Side-chain swaps in an antibody against a HigA antidote protein

The starting design was an antibody Fv that rested against a largely helical patch of a bacterial addiction module antidote protein of the HigA family. All structures and binding outcomes described here were predicted by computer, and none was measured.

Target: MYSLKRKPTHPGEILKKDFLEPLELTQTALAKELNTTFRTINELMNEKRNISPEMAIKLSRYFGTTVELWLNLQNQYDIHKINAKKSKTLERIKPYCKTHGKAA

Starting design, numbered sequentially along each chain: VH: QITLKESGPTLVKPTQTLTLTCTFSGFSIATTGVTASWIRQPPGKALEWLALIFRSDVEINNPSLKSRLTVTKDTSKNQVVLTMTNMDPVDTATYYCARVESKFIMAYWGQGTLVTVSS VL: DIQMTQSPSSLSTSVGDRVTITCRASQGISNVLAWYQQKPGKAPKLLIYEASKLQSGVASRFSGSGSGTDFTFTISSLQPEDVATYFCQQSARLYWTFGQGTKLEIK

In silico complex, binder last:
């Protein structure tokens, strides 16, 4: 179960701080091992790129995690960003009710 | 000096939920963060890694235990908490917490706590 | 998952003898392997990390070597206080795994 507090960290930051730095693994070395470009890894690390399903698969195979670890981190980050905007359009959506319009 | 101590029940009945607490001394997990691990050892058997919680609060669990494990932090009490559901007599073991250092080494361990699962 | 297989499962030798324990990984783990000592009723104590690096405060008679899949732990001259069980552990890939252990006794 992936449980983050109220301010989820971008998955690129998690990759950097929880994986690369402790393992002393460079972005160049990771790019080579994942058969991808340095630019792709660098953009992910700098929060300029989201984790795609393909990248989640590559990371899971290389680090021995589940694919869901990376996908859930990305989703939690994205959901938090949307909620932080406090969009009035989203806040106007009402819960489903069989007797819709009755509780108003 | 950094020390870790596990606490919780020593006897649990089958199907109950076990909650164990690892209390850290000598540093603040709220200020410095912590990456922590839980490990168990059935009597006379090998160590089995259970779970890891990163400084970021990302949790990774041993897949052989499926969804039975949850690890959380209580930074106000300087604690990391393991919850394990649906306990069974085969889960009888000494449970350890450890602080994970760079290069993923476990240099600091608690003394361990024996949990017996029996009716 | 990476399985760690230790050999032998137990060993009985004399004070002053050289002790050798091996650990084999089911997949390559580079040098990302640790050795622990565990005495009865105590938590494991880290001795060696990165296959060959001695943890601070650990006696120099302990050493490790190896890379890839085959690793060796050595006590150059066995002392009475070295009676314990010794475990290897890989941390190269998550779902960390331990060897079955080697129980070391003095005859």
């Amino acid at each position: 179960m992936y449980s983050l507090k109220r301010k989820p960290t971008h998955p690129g930051e998690i990759l950097k701080k929880d994986f690369l730095e402790p393992l002393e693994l460079t972005q160049t070395a990771l790019a080579k091992e994942l058969n991808t470009t340095f630019r792709t890894i660098n953009e992910l690390m700098n929060e300029k790129r989201n984790i795609s399903p393909e990248m989640a698969i590559k990371l899971s195979r290389y680090f021995g995690t589940t694919v869901e670890l990376w996908l859930n981190l990305q989703n939690q980050y994205d959901i938090h960003k949307i909620n932080a905007k406090k969009s009035k359009t989203l806040e106007r959506i009402k819960p489903y009710c069989k007797t819709h319009g009755k509780a108003a | 000096q950094i020390t870790l101590k596990e606490s919780g029940p020593t006897l649990v009945k089958p199907t109950q939920t076990l909650t164990l607490t690892c209390t850290f001394s000598g540093f603040s997990i709220a200020t410095t963060g912590v990456t922590a691990s839980w490990i168990r050892q059935p009597p006379g058997k090998a160590l089995e890694w259970l779970a890891l919680i990163f400084r970021s609060d990302v949790e990774i669990n041993n897949p052989s235990l499926k969804s039975r494990l949850t690890v959380t932090k209580d930074t106000s009490k300087n604690q990391v908490v393991l919850t394990m559901t649906n306990m069974d007599p085969v889960d009888t073991a000494t449970y350890y917490c450890a602080r994970v250092e760079s290069k993923f080494i476990m240099a600091y361990w608690g003394q361990g706590t024996l949990v017996t699962v029996s009716s | 998952d990476i399985q760690m297989t230790q050999s032998p499962s137990s060993l009985s030798t004399s004070v002053g003898d050289r002790v050798t324990i091996t650990c084999r990984a089911s997949q390559g783990i580079s040098n990302v392997l640790a050795w622990y000592q565990q005495k009865p009723g105590k938590a494991p104590k880290l001795l060696i990390y990165e296959a060959s690096k001695l943890q601070s405060g650990v006696a120099s008679r302990f050493s490790g070597s190896g890379s890839g899949t085959d690793f060796t732990f050595t006590i150059s001259s066995l002392q009475p206080e070295d009676v314990a069980t010794y475990f290897c552990q890989q941390s190269a890939r998550l779902y960390w795994t331990f060897g079955q252990g080697t129980k070391l006794e003095i005859k």

In CDR-H2, heavy-chain Phe54 lay against target Asp18 and Phe19, while Ser56 hydrogen-bonded to Asp18. Heavy-chain Val58 met target Ile14 and Leu73, and heavy-chain Ile60 met Leu69. In CDR-H3, Lys103 and Phe104 covered target Pro22 through Glu24. Light-chain Arg93 hydrogen-bonded to the backbone of target Arg61, and neighbouring Leu94 touched target Phe19.

Swapping heavy-chain Phe54 to Tyr made predicted binding much weaker. The variant could not be placed reliably on the target. Tyrosine adds only a hydroxyl, so the site beside target Asp18 and Phe19 may have lacked room or a partner for it.

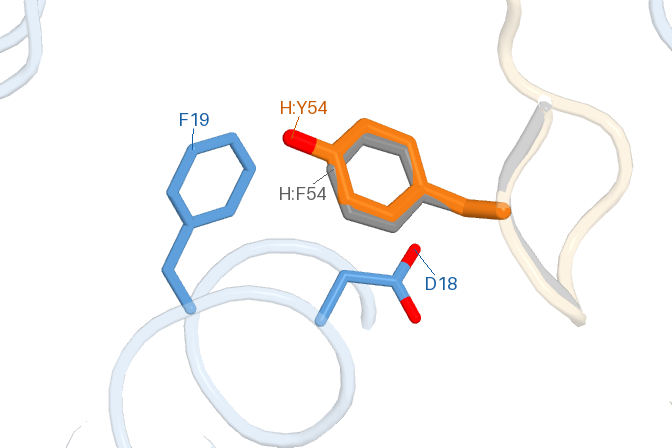
Heavy-chain Phe54 (gray) to Tyr (orange), overlaid on the parent's pose, with target Asp18 and Phe19 in blue. The close-ups each come from a single predicted structure, whose polar contacts are dashed; only those that persist from model to model count as bonds in the text.

With heavy-chain Lys103 to Asn, predicted binding was far weaker. Lysine had made a backbone hydrogen bond with target Pro22 and lain along Glu24, forming a salt bridge. Short, neutral asparagine probably could not reproduce that fit, although no dependable complex emerged to inspect.

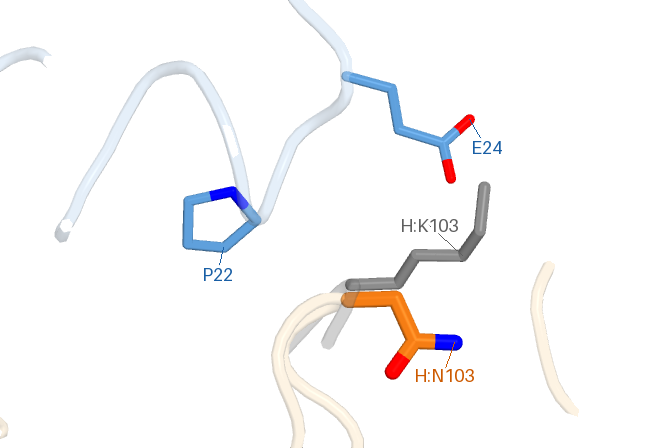
Heavy-chain Lys103 to Asn, overlaid on the parent's pose, with target Pro22 and Glu24.

Heavy-chain Phe104 to Leu gave much weaker predicted binding. The ring had covered target Pro22 and Leu23, and without it the antibody's position was uncertain. Hydrophobic character alone was apparently insufficient.

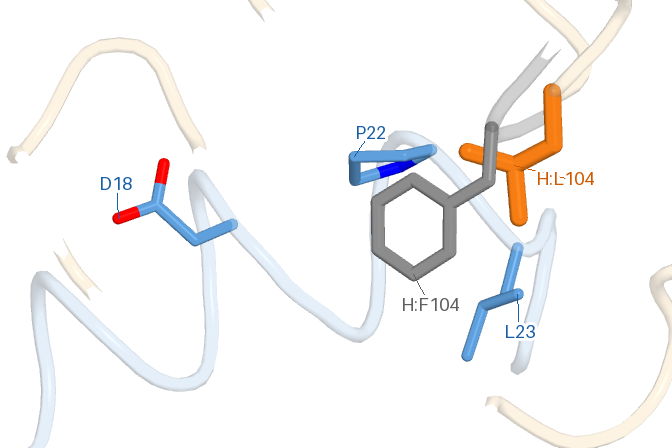
Heavy-chain Phe104 to Leu, with target Asp18, Pro22 and Leu23.

Light-chain Val32 to Met strengthened predicted binding, and this variant became the parent. Valine, in CDR-L1, had made no consistent target contact. Methionine grazed target Leu23, which heavy-chain Lys103 now also leaned against. The longer, flexible side chain may have helped enclose this leucine.

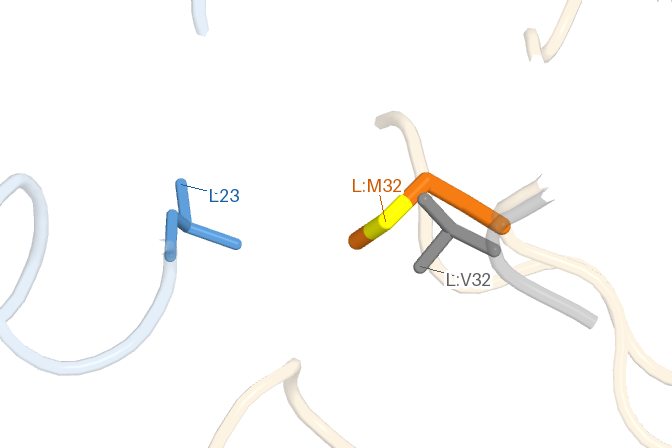
Light-chain Val32 to Met, with target Leu23.

Predicted binding was far weaker after the swap of heavy-chain Lys103 to Leu. In the new parent, lysine hydrogen-bonded to the backbones of target Pro22 and Leu23, lay across Leu23 and Glu24, and paired with the glutamate's charge. Leucine, branched and lacking an amino tip, yielded no reliable pose.

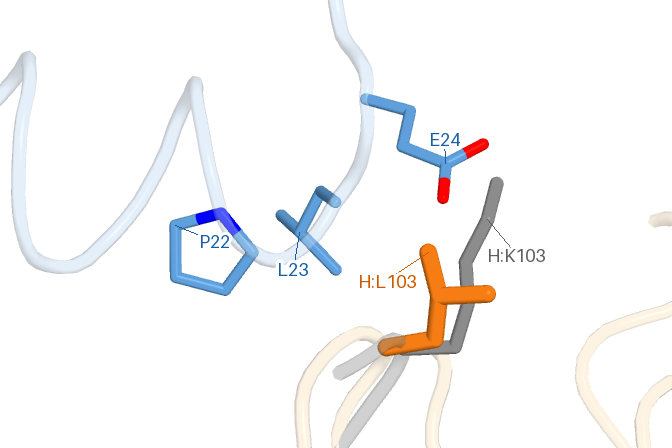
Heavy-chain Lys103 to Leu, overlaid on the parent's pose, with target Pro22, Leu23 and Glu24.

Heavy-chain Lys103 to Val also weakened predicted binding greatly. Its contacts could not be established, but valine was probably too short to span target Leu23 and Glu24 as lysine had.

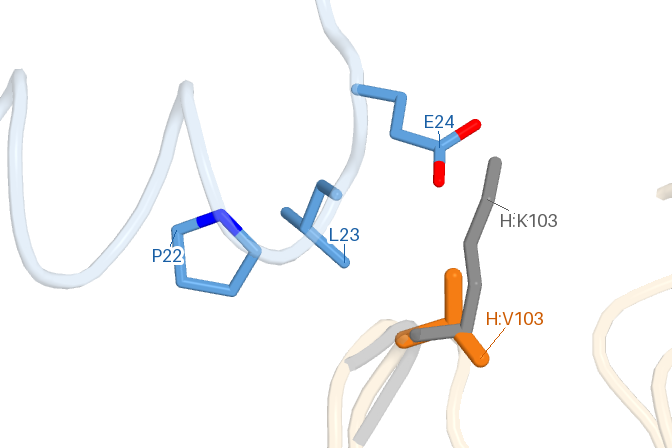
Heavy-chain Lys103 to Val, overlaid on the parent's pose, with target Pro22, Leu23 and Glu24.

When heavy-chain Phe54 was swapped to Met, predicted binding was weaker. Methionine kept the contacts with target Asp18 and Phe19, but light-chain Leu94 lost touch with Phe19. A flexible chain may have supported this cluster less well than a flat ring.

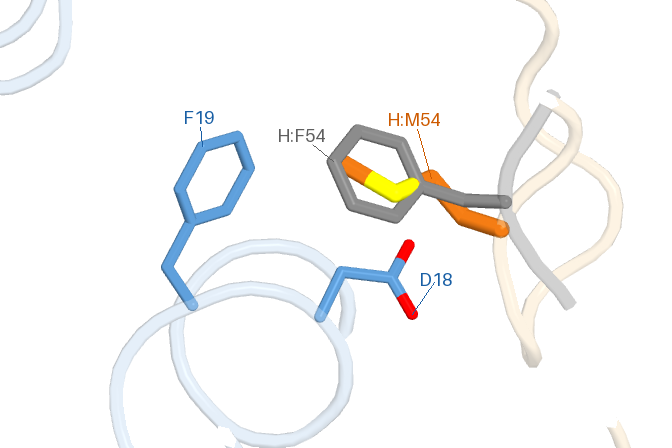
Heavy-chain Phe54 to Met, with target Asp18 and Phe19.

Heavy-chain Ser102 to Lys produced stronger predicted binding and was carried forward. Serine had only brushed target Pro22, whereas lysine reached from CDR-H3 to form a salt bridge with Glu24, in a target loop. That attraction plausibly outweighed the loss of contact between heavy-chain Phe104 and target Pro22.

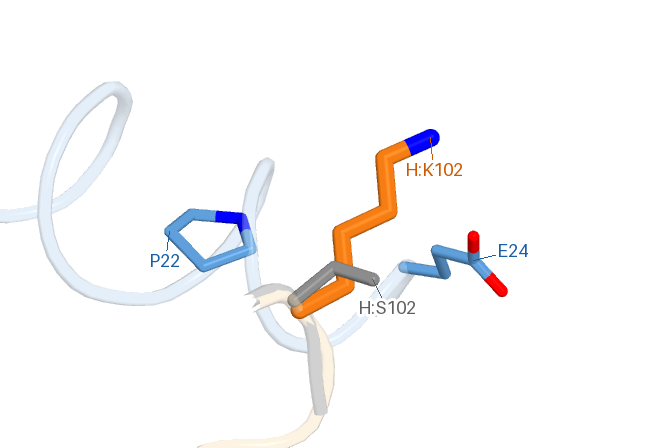
Heavy-chain Ser102 to Lys, with target Pro22 and Glu24.

Heavy-chain Lys103 to Val, repeated in this parent, left predicted binding much weaker. Lys103 had no longer shown a salt bridge, but had still bonded to the backbone of target Pro22 and lain along Leu23 and Glu24. Valine gave no trustworthy pose even with a lysine next door, suggesting that shape mattered here beyond charge.

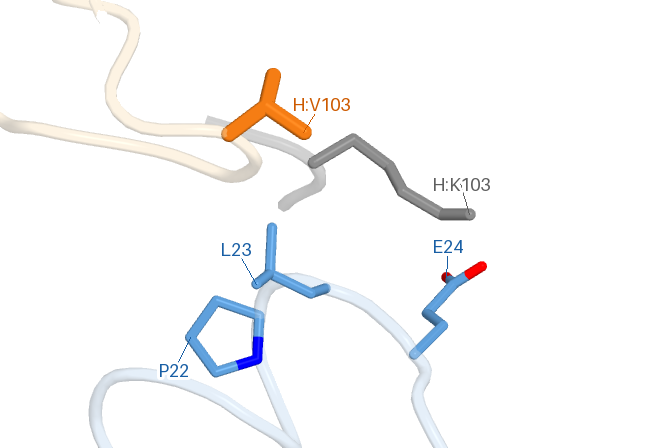
Heavy-chain Lys103 to Val, with target Pro22, Leu23 and Glu24.

The variant with light-chain Met32 to Trp was predicted to bind far more weakly. Tryptophan made fuller contact with target Leu23 than methionine had, so the contacts did not explain the result. Its bulk may have been hard to accommodate.

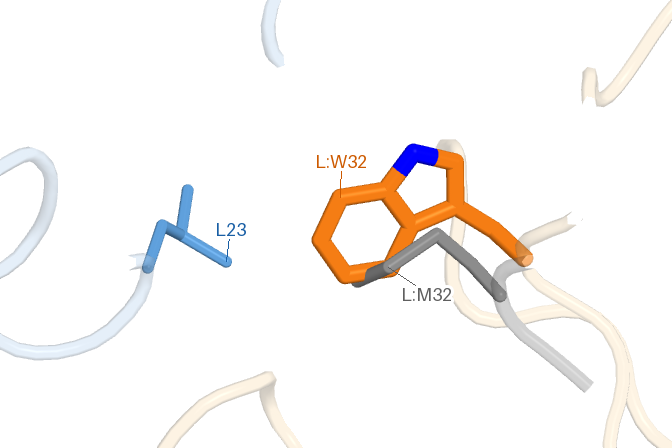
Light-chain Met32 to Trp, with target Leu23.

Swapping heavy-chain Phe104 to Met sharply weakened predicted binding. Methionine met target Pro22 instead of Leu23, and the antibody shifted. Heavy-chain Val58 and Ile60 gained contacts with target Leu69 and Thr65, respectively, but heavy-chain Lys103 lost its backbone bond to Pro22 and its contact with Leu23. The ring thus seemed to hold CDR-H3 in register.

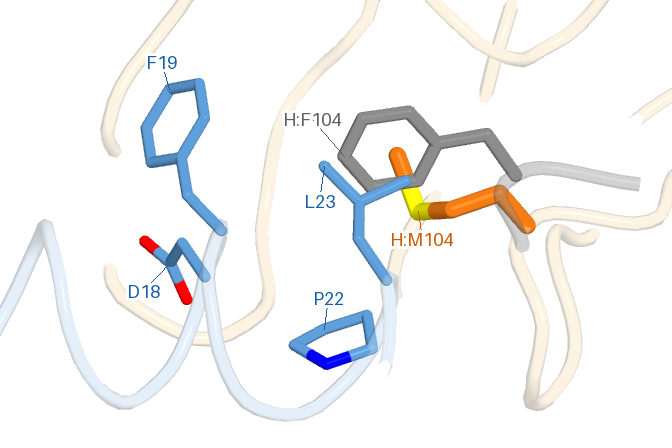
Heavy-chain Phe104 to Met, with target Asp18, Phe19, Pro22 and Leu23.

For heavy-chain Phe54 to Leu, predicted binding was weaker. Leucine touched target Asp18 and Phe19 just as phenylalanine had, leaving no obvious cause. Like methionine, it may have matched that surface less closely than the ring.

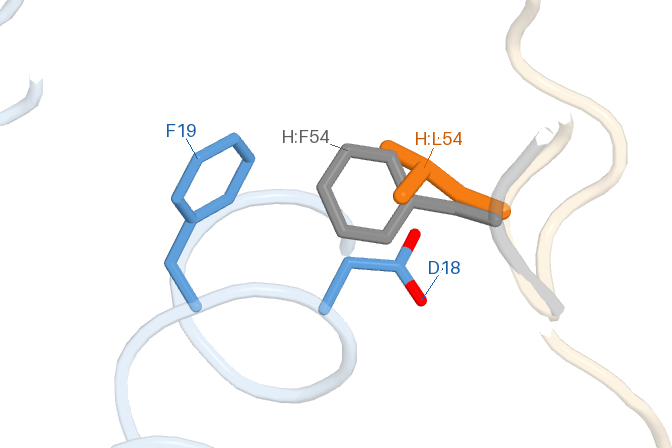
Heavy-chain Phe54 to Leu, with target Asp18 and Phe19.

Heavy-chain Lys103 to Ile led to far weaker predicted binding. No credible arrangement replaced lysine's hold on target Pro22 through Glu24. Like the other replacements here, isoleucine was shorter, branched and uncharged, so these effects could not be separated.

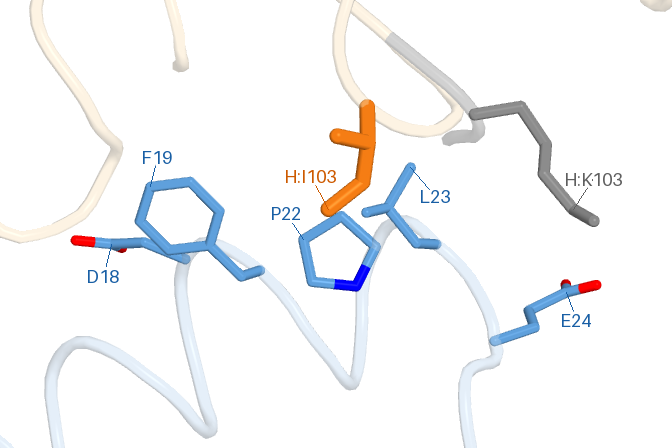
Heavy-chain Lys103 to Ile, overlaid on the parent's pose, with target Asp18, Phe19 and Pro22 through Glu24.

With light-chain Leu94 to Phe, predicted binding was stronger, and the variant became the parent. This CDR-L3 position kept the backbone hydrogen bond that leucine had by then formed with target Phe63, but now rested on target Gly64 instead of Phe19. Glycine leaves its backbone exposed, which may have suited a flat ring.

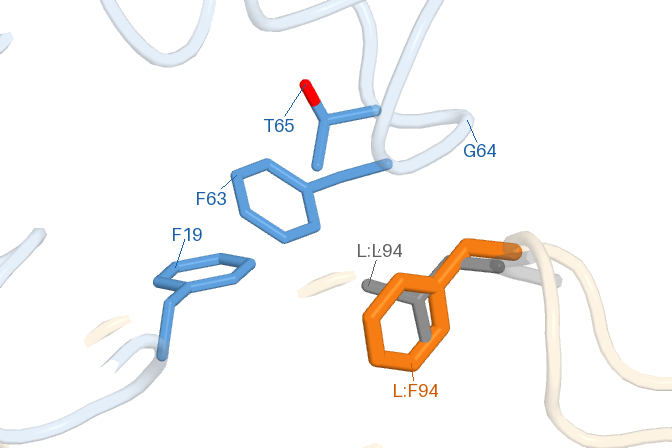
Light-chain Leu94 to Phe, with target Phe19, Phe63, Gly64 and Thr65.

Heavy-chain Lys102 to Phe weakened predicted binding. In this parent, lysine only skimmed target Pro22 and Glu24, and phenylalanine pressed against both. A positive charge near the glutamate was apparently worth more than the added contact.

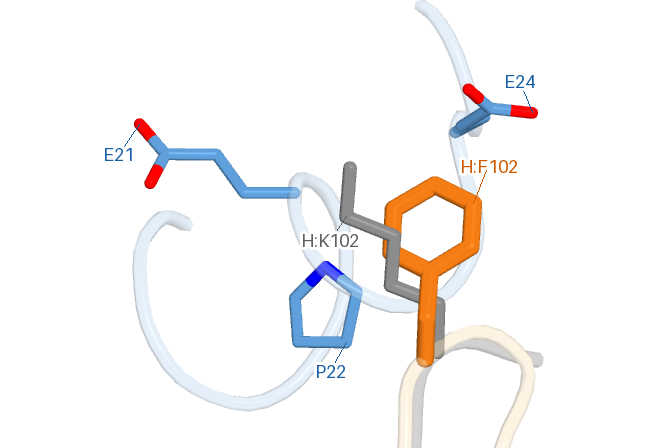
Heavy-chain Lys102 to Phe, with target Glu21, Pro22 and Glu24.

The best design combined light-chain Val32 to Met, heavy-chain Ser102 to Lys and light-chain Leu94 to Phe. Its predicted binding was much stronger than that of the starting design, and its interface was modelled with confidence.

Final design: VH: QITLKESGPTLVKPTQTLTLTCTFSGFSIATTGVTASWIRQPPGKALEWLALIFRSDVEINNPSLKSRLTVTKDTSKNQVVLTMTNMDPVDTATYYCARVEKKFIMAYWGQGTLVTVSS VL: DIQMTQSPSSLSTSVGDRVTITCRASQGISNMLAWYQQKPGKAPKLLIYEASKLQSGVASRFSGSGSGTDFTFTISSLQPEDVATYFCQQSARFYWTFGQGTKLEIK

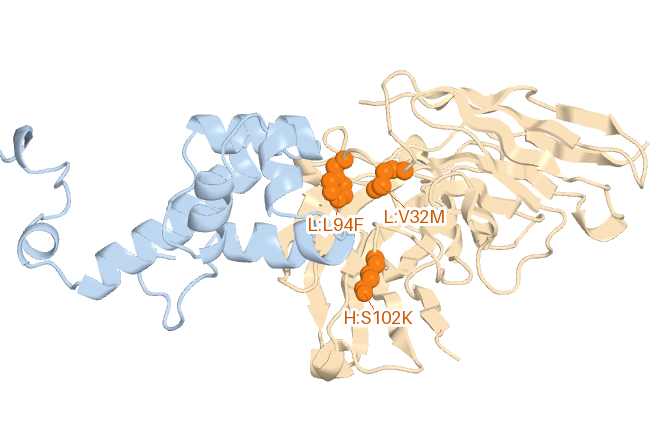
The final complex, with the target pale blue, the antibody pale orange and side chains that differ from the start as orange spheres.

Against this target, the predictions favored phenylalanine at heavy-chain 54 beside target Asp18 and Phe19, lysine at heavy-chain 103 along Pro22 through Glu24, and phenylalanine at heavy-chain 104 on Leu23. Around that core, they preferred a positive side chain at heavy-chain 102, a slender hydrophobic one at light-chain 32, and an aromatic ring at light-chain 94 over target Gly64. Heavy-chain Ser56 and light-chain Arg93 supplied hydrogen bonds, and heavy-chain Val58 and Ile60 hydrophobic contacts, though none was varied. The predictions argued against hydroxylating heavy-chain Phe54, trading either core ring for an aliphatic chain, placing neutral branched residues at heavy-chain 103, or adding bulky rings at light-chain 32 or heavy-chain 102, even where these touched more of the target.